# Side-chain substitutions in a nanobody against a Clostridium perfringens FHA domain

A largely polar protein surface is hard to bind, because water already satisfies its charges and amides, and a binder must repay the cost of displacing it. The site on this FHA domain-containing protein from Clostridium perfringens posed that problem: its strands and loops carried basic, acidic and amide side chains alongside a phenylalanine. All structures and outcomes below came from computation rather than experiment.

Target sequence: MSREVRICELCGTVNEPNNSECCNINCGEDLAFVSITVIEDEEVPGNQEENNIKEDSLSNINCASNIDNQHLTENFIRKRTMVLASKSIRNKVDGKSIEIPFEGCILGRDGDVEVEYFQQFPFISNSHASFEYNCDELMIKDEGSTNGTKVNGEKLIPGKALAINEGDAIRLANIEFIVE

Starting nanobody: QVQLQESGGGLVQAGGSLRLSCAASGGTLRLEAVAWFRQAPGKAREFAAGIRWEDGTIDYEDSVKGRFTISRDNAKNTMYLQMNSLKPEDTAVYYCAADTWVPAELLRNRDFYEYWGKGTQVTVSS

Predicted structure:
Amino acid sequence: MSREVRICELCGTVNEPNNSECCNINCGEDLAFVSITVIEDEEVPGNQEENNIKEDSLSNINCASNIDNQHLTENFIRKRTMVLASKSIRNKVDGKSIEIPFEGCILGRDGDVEVEYFQQFPFISNSHASFEYNCDELMIKDEGSTNGTKVNGEKLIPGKALAINEGDAIRLANIEFIVE
Amino acid sequence: QVQLQESGGGLVQAGGSLRLSCAASGGTLRLEAVAWFRQAPGKAREFAAGIRWEDGTIDYEDSVKGRFTISRDNAKNTMYLQMNSLKPEDTAVYYCAADTWVPAELLRNRDFYEYWGKGTQVTVSS
């Protein structure tokens, strides 16, 4: 899958296309004149060996306009693939890991990902909670669930987004996940 | 981290009374749902009484209704279970459970309570 982004020319951070400024808190560079770039979602960081195997999109380099620009194209690929890594949540009771796609998703018994897995949980709503990326932050929002969503024990206000980080405990109804 | 500690258990004659206490400490979370569960020898842990402070919803298991009363002392951050007219079948380990929020229809469901005490023994003799 591919998506449109803007890559900050100063720090290399990958930004949502509608950002006016780089979302890197140490940067803030104006993005008004940065062109939209299309990147591939499968640049998810690898395992413990060579993390961030995002350069597997080098096959796309073969479609580059000119061979003479090979070194520039390789720099583009490396910049695009280093900054954004997808996050996951894990149910520690059964070990199930759910990757949160870069375009975001709704989790639930009739959601966007791992639908069959969630159907075993009768207290989780059909559209229970949504996840979205905002720069480097993963955001969670309760979608009006019947039995509530909690982050680190605190019940979310339905419809209000909250940033979550590695190690945070997420409870959809009575089922707990840890952000990884 | 939130910790719950029960006290007030012990041995009592049938027809007597006990008051169990559950003190909460070690955290900043508001524990707005509180329940007492009990586990008799050889049986599963089961709901006895619960309350949601936000809207005042109270529920009692049928066998304790009219005999048990759940209450709170806000100043001491302590919850109570007053148990009157005790019967031998009330013999069990009693557990305090709490959470920041539990749906009203699921107040009896132990899976919705994150925080638990270690339990206090109540023994009712004939």

Residues were numbered sequentially along each chain, not by an antibody scheme. The starting design, which served as the first lead, engaged the target mainly through CDR3, with help from Leu29 in CDR1. Every substitution was made in the binder, and each variant was compared with the current lead.

## Trial 1

Pro103→Ala, in CDR3, ranked far lower than the starting design. Proline had packed against target Asn147, whereas alanine only grazed Thr146 and Asn147. Binder Leu106 gained contact with Asn147, evidently without making up the difference. Losing the ring may have cost both packing and loop rigidity in this setting.

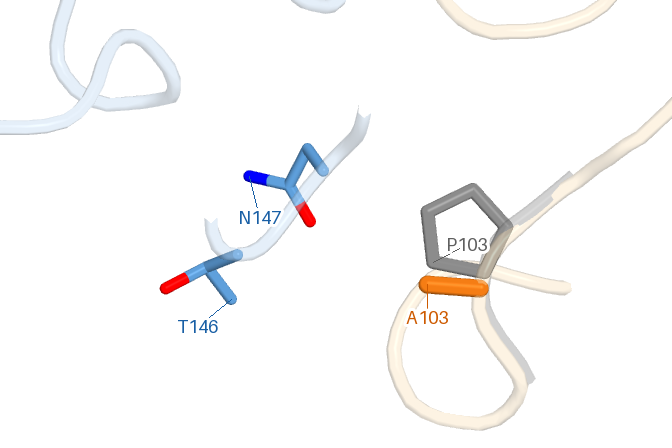
Pro103→Ala beside target Thr146 and Asn147, with the old side chain in gray, the new one in orange and target residues in blue. The close-ups each come from a single predicted structure, whose polar contacts are dashed; only those that persist from model to model count as bonds in the text.

## Trial 2

With Leu29→Tyr + Asp111→Tyr + Tyr113→Pro, the design ranked far lower and had no reliable pose. Leu29 had rested on target Gly153 and Glu154, and Asp111 on Asn174, while Tyr113 had made no stable contact. Added bulk or a proline-constrained CDR3 could have been responsible.

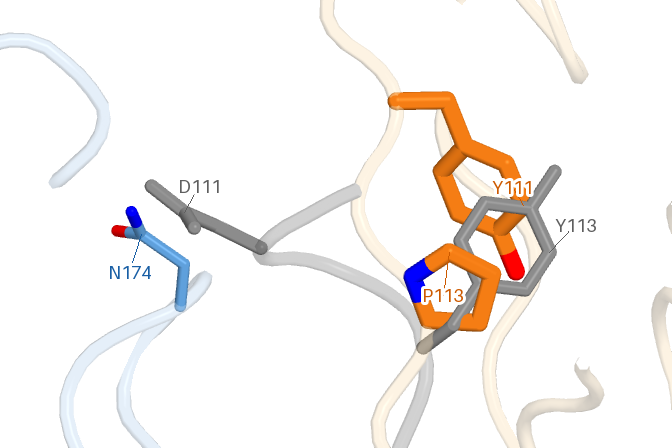
Asp111→Tyr and Tyr113→Pro near target Asn174, with the variant overlaid on the earlier pose.

## Trial 3

Glu114→Ile, in CDR3, ranked lower. Glutamate had formed a salt bridge with target Arg171 while lying near the like-charged Glu176. Isoleucine removed that repulsion but packed only against Arg171, apparently too little to repay the lost ion pair.

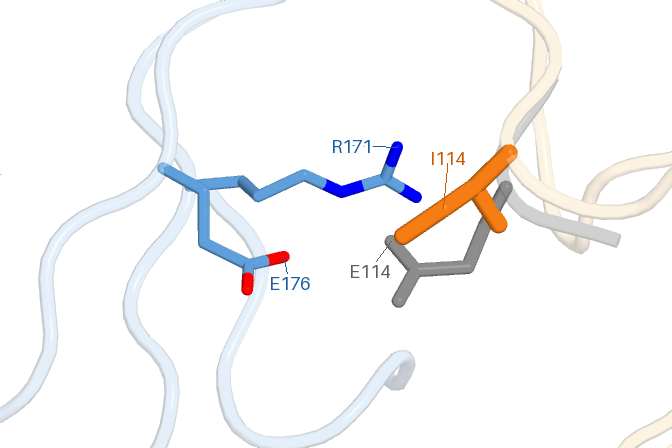
Glu114→Ile with target Arg171 and Glu176.

## Trial 4

The CDR3 pair Asn109→Gln + Asp111→Glu ranked far lower. Asn109 had brushed target Phe123 and Asp111 had packed on Asn174, but the variant could not be placed confidently. Each side chain kept its chemistry and gained a methylene, suggesting that length mattered at one position or both.

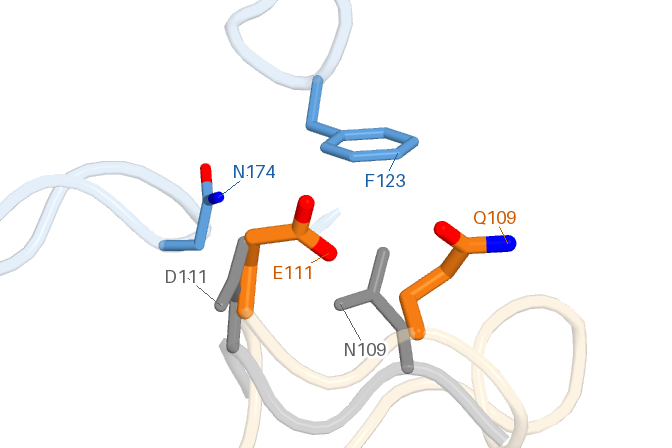
Asn109→Gln and Asp111→Glu with target Phe123 and Asn174.

## Trial 5

Arg108→Gly left the ranking essentially unchanged and was not retained. Neither residue made lasting contact with the target, which probably explained why this CDR3 position tolerated losing its whole side chain.

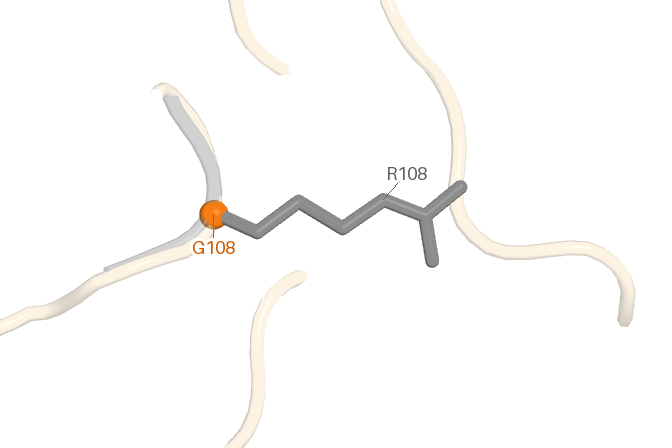
Arg108→Gly, with no target residue close enough to draw.

## Trial 6

Asp99→Glu + Phe112→Leu ranked far lower, leaving the pose uncertain. Both lay in CDR3: Asp99 had formed salt bridges with target Lys150 and Arg171, and Phe112 had packed against Phe123, Asn147, Ala173 and Asn174. A longer acid might have fitted less well, and leucine offered less surface than the ring, but the effects were not separated.

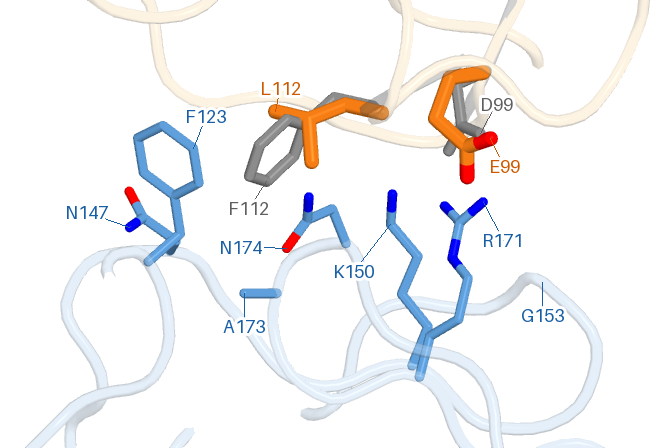
Asp99→Glu and Phe112→Leu overlaid on the earlier pose, near target Phe123, Asn147, Lys150 and Arg171.

## Trial 7

Combining Leu29→Trp + Asp99→Ser + Phe112→Ile gave a far lower rank and no dependable pose. Serine lacked the charge that had paired with target Lys150 and Arg171, isoleucine lacked the flat face that had met Phe123, and tryptophan added bulk where leucine had touched Gly153 and Glu154. Any of these could have contributed.

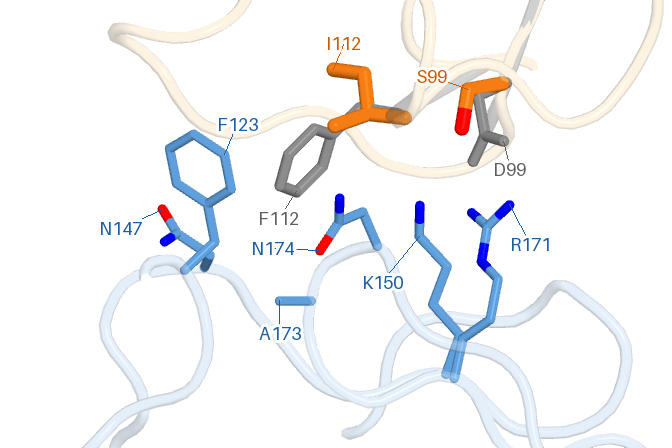
Asp99→Ser and Phe112→Ile overlaid on the earlier pose, near target Phe123, Lys150, Arg171 and Asn174.

## Trial 8

Tyr113→Val alone ranked far lower, and no confident placement emerged. Tyrosine had made no persistent target contact, so the interface did not explain this. It may have supported the shape of CDR3, which would also fit the result when proline occupied this position in trial 2.

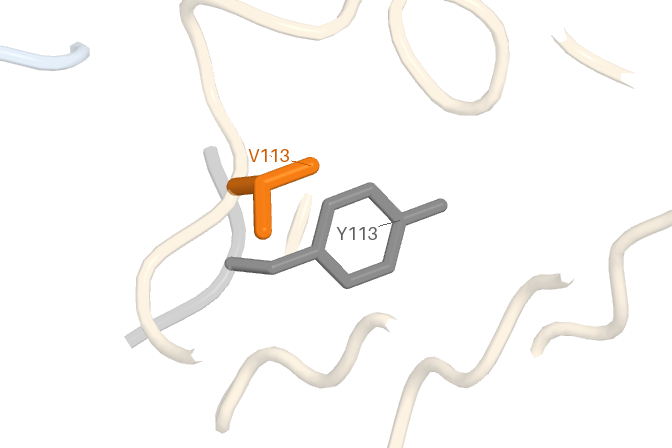
Tyr113→Val, with no target residue within drawing range.

## Trial 9

Pro103→Ala + Leu106→Gln ranked higher and became the current lead. Ala103 again only grazed target Thr146 and Asn147, and Gln106 packed on Phe123 as leucine had. Since alanine alone had ranked far lower, glutamine made the difference in that background, although it was never tested with proline. The contacts did not reveal why; an amide may have suited a partly exposed position.

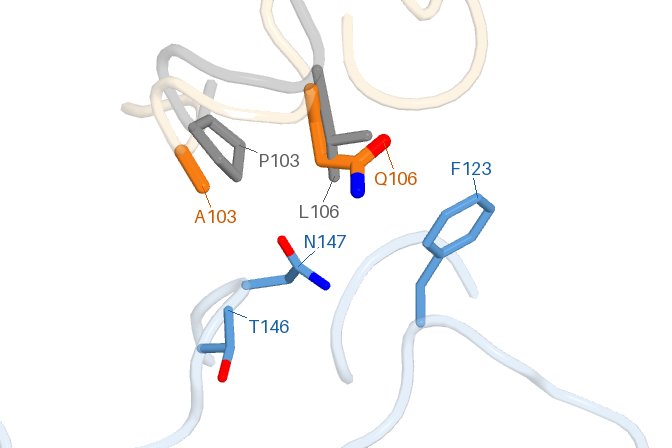
Pro103→Ala and Leu106→Gln with target Phe123, Thr146 and Asn147.

## Trial 10

Thr100→Phe + Asp111→Asn + Glu114→Asp ranked far lower than the new lead, with an unresolved pose. Thr100, in CDR3, had hydrogen-bonded to the backbone of target Gly153, which a phenyl ring could not do. Shortening residue 114 might also have disturbed its pairing with Arg171, while Asp111 by then only brushed Asn174. No single cause was isolated.

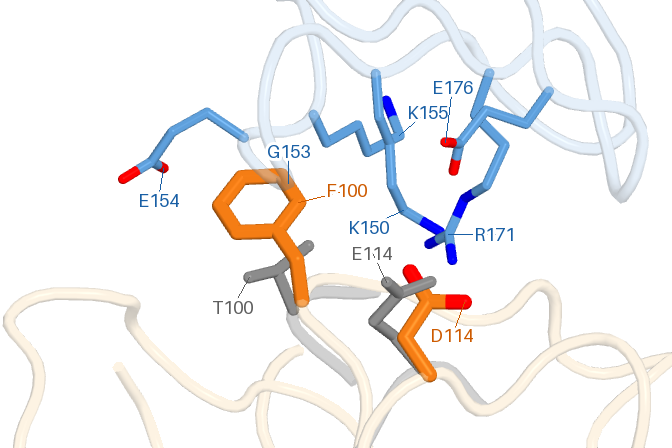
Thr100→Phe and Glu114→Asp overlaid on the earlier pose, near target Gly153, Arg171 and Glu176.

## Trial 11

For Gln106→His + Glu114→Asp, the rank was far lower. Histidine kept the packing on target Phe123 and added a hydrogen bond to Asn147. Aspartate packed on Arg171 and kept the salt bridge, without the close approach to Glu176. These apparently favorable contacts did not account for the drop.

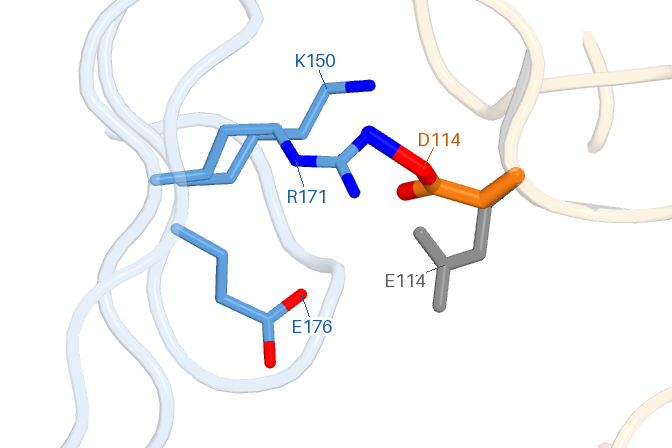
Glu114→Asp with target Lys150, Arg171 and Glu176.

## Trial 12

Asp111→Thr ranked higher and was carried forward. Where aspartate had made only glancing contact with target Asn174, threonine both packed against it and formed a hydrogen bond. A compact, neutral side chain bearing a hydroxyl and a methyl group plausibly suited this amide better than a strongly hydrated carboxylate.

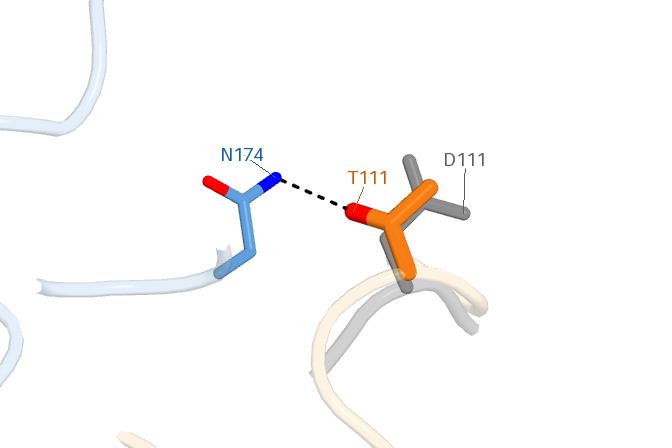
Asp111→Thr beside target Asn174.

## Trial 13

Trp101→Phe + Phe112→Arg + Glu114→Ser ranked far lower and yielded no trustworthy pose. Trp101, in CDR3, had packed on target Asn147 and Lys155, with its backbone hydrogen-bonded to Lys150. The variant shrank that ring, put a cation at the Phe123 contact and removed an acid partner of Arg171, so the blame could not be assigned.

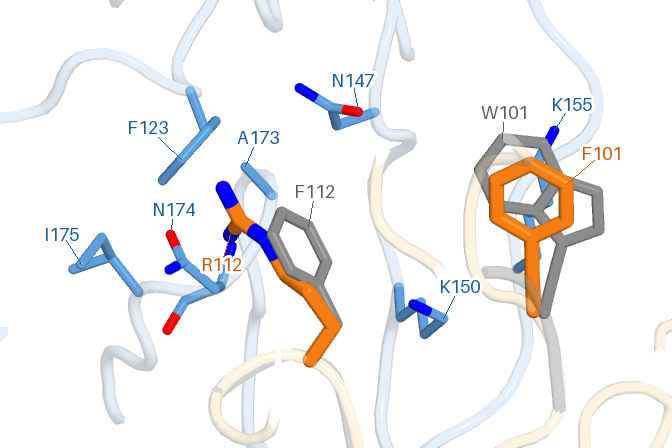
Trp101→Phe and Phe112→Arg overlaid on the earlier pose, near target Phe123, Asn147, Lys155 and Asn174.

## Trial 14

After Trp53→Asp, in CDR2, the design ranked about level with the current lead, which was kept. Neither residue held a contact with the target. The backbone of binder Phe112 gained a hydrogen bond to target Arg171, without evident benefit.

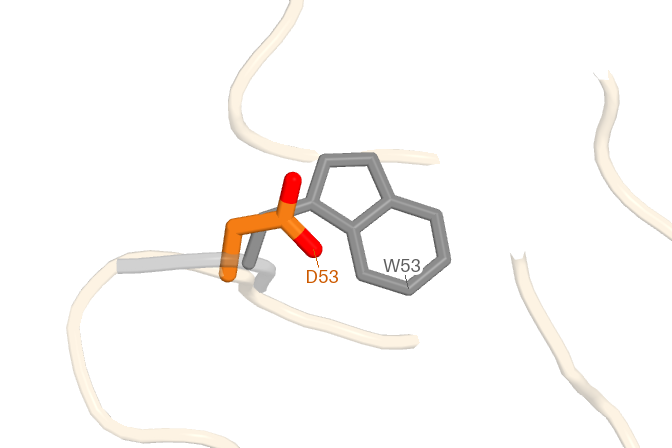
Trp53→Asp, with no target residue near enough to show.

## Trial 15

Trp53→Asp + Val102→Ile + Glu114→Phe ranked higher, and all were carried forward. Positions 53 and 102 stayed clear of steady target contact. Phe114 gave up the salt bridge but packed across target Arg171, Asn174 and Glu176, covering more than isoleucine had in trial 3. A neutral ring could lie against arginine without repelling glutamate, making it a plausible contributor. Asp53 alone had changed little, but an indirect role for Ile102 remained possible.

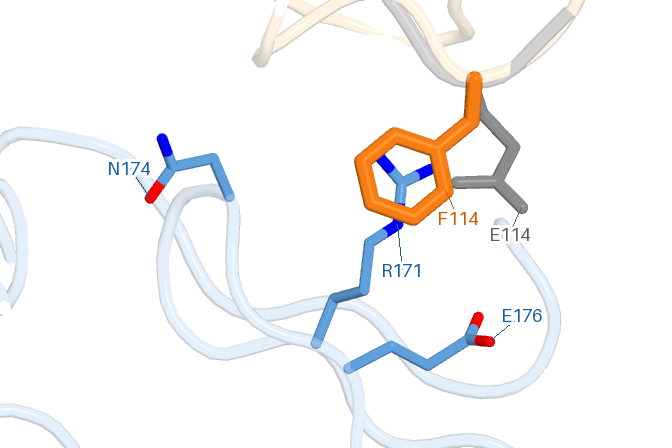
Glu114→Phe with target Arg171, Asn174 and Glu176, the old binder overlaid on the new pose.

## Trial 16

Leu29→His + Asp99→Glu + Phe112→Met ranked lower. Histidine kept the packing on target Gly153 and Glu154 and added hydrogen bonds to Glu154 and the Asn152 backbone. Glu99 preserved the salt bridges and packed on Lys150. Met112 still met Phe123, Asn147 and Asn174 but lost Ala173. Poorer filling there, or the cost of ordering flexible side chains, may have outweighed the new bonds.

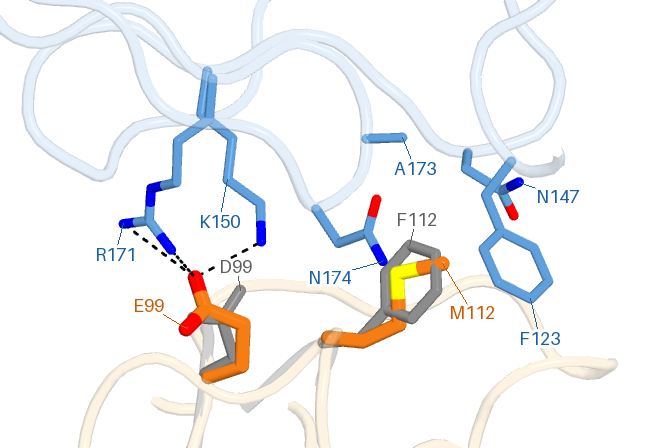
Asp99→Glu and Phe112→Met with target Phe123, Lys150, Arg171 and Ala173.

## Final design and target preferences

The best design came from trial 15 and carried Trp53→Asp + Val102→Ile + Pro103→Ala + Leu106→Gln + Asp111→Thr + Glu114→Phe. It ranked far higher than the start, with a confidently predicted interface.

Final nanobody: QVQLQESGGGLVQAGGSLRLSCAASGGTLRLEAVAWFRQAPGKAREFAAGIRDEDGTIDYEDSVKGRFTISRDNAKNTMYLQMNSLKPEDTAVYYCAADTWIAAEQLRNRTFYFYWGKGTQVTVSS

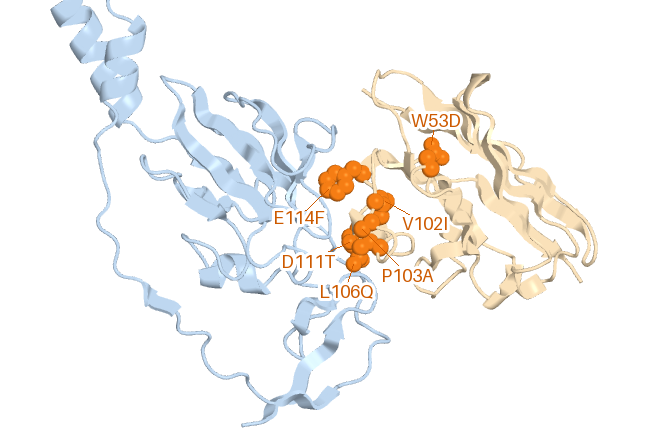
The final complex, with the target in pale blue, the binder in pale orange and side chains that differ from the start as orange spheres.

The predictions favored an interface carried by CDR3. Binder Asp99 supplied a short acid for target Lys150 and Arg171, Thr100 a hydrogen bond to the Gly153 backbone, and Trp101 a broad ring against Asn147 and Lys155. Phe112 filled the patch formed by Phe123, Asn147, Ala173 and Asn174, while Leu29 in CDR1 covered Gly153 and Glu154. Every variant altering these residues ranked lower, though none was changed alone.

Around this core, the predictions favored a small hydroxyl-bearing residue at 111 for target Asn174, glutamine at 106 against Phe123 when paired with Ala103, and probably an aromatic ring at 114 across Arg171 and Glu176. They disfavored Ala103 with Leu106, isoleucine at 114, and replacing Tyr113 despite its lack of steady target contact. Positions 53 and 108 tolerated drastic changes, and extra hydrogen bonds did not by themselves ensure a higher rank.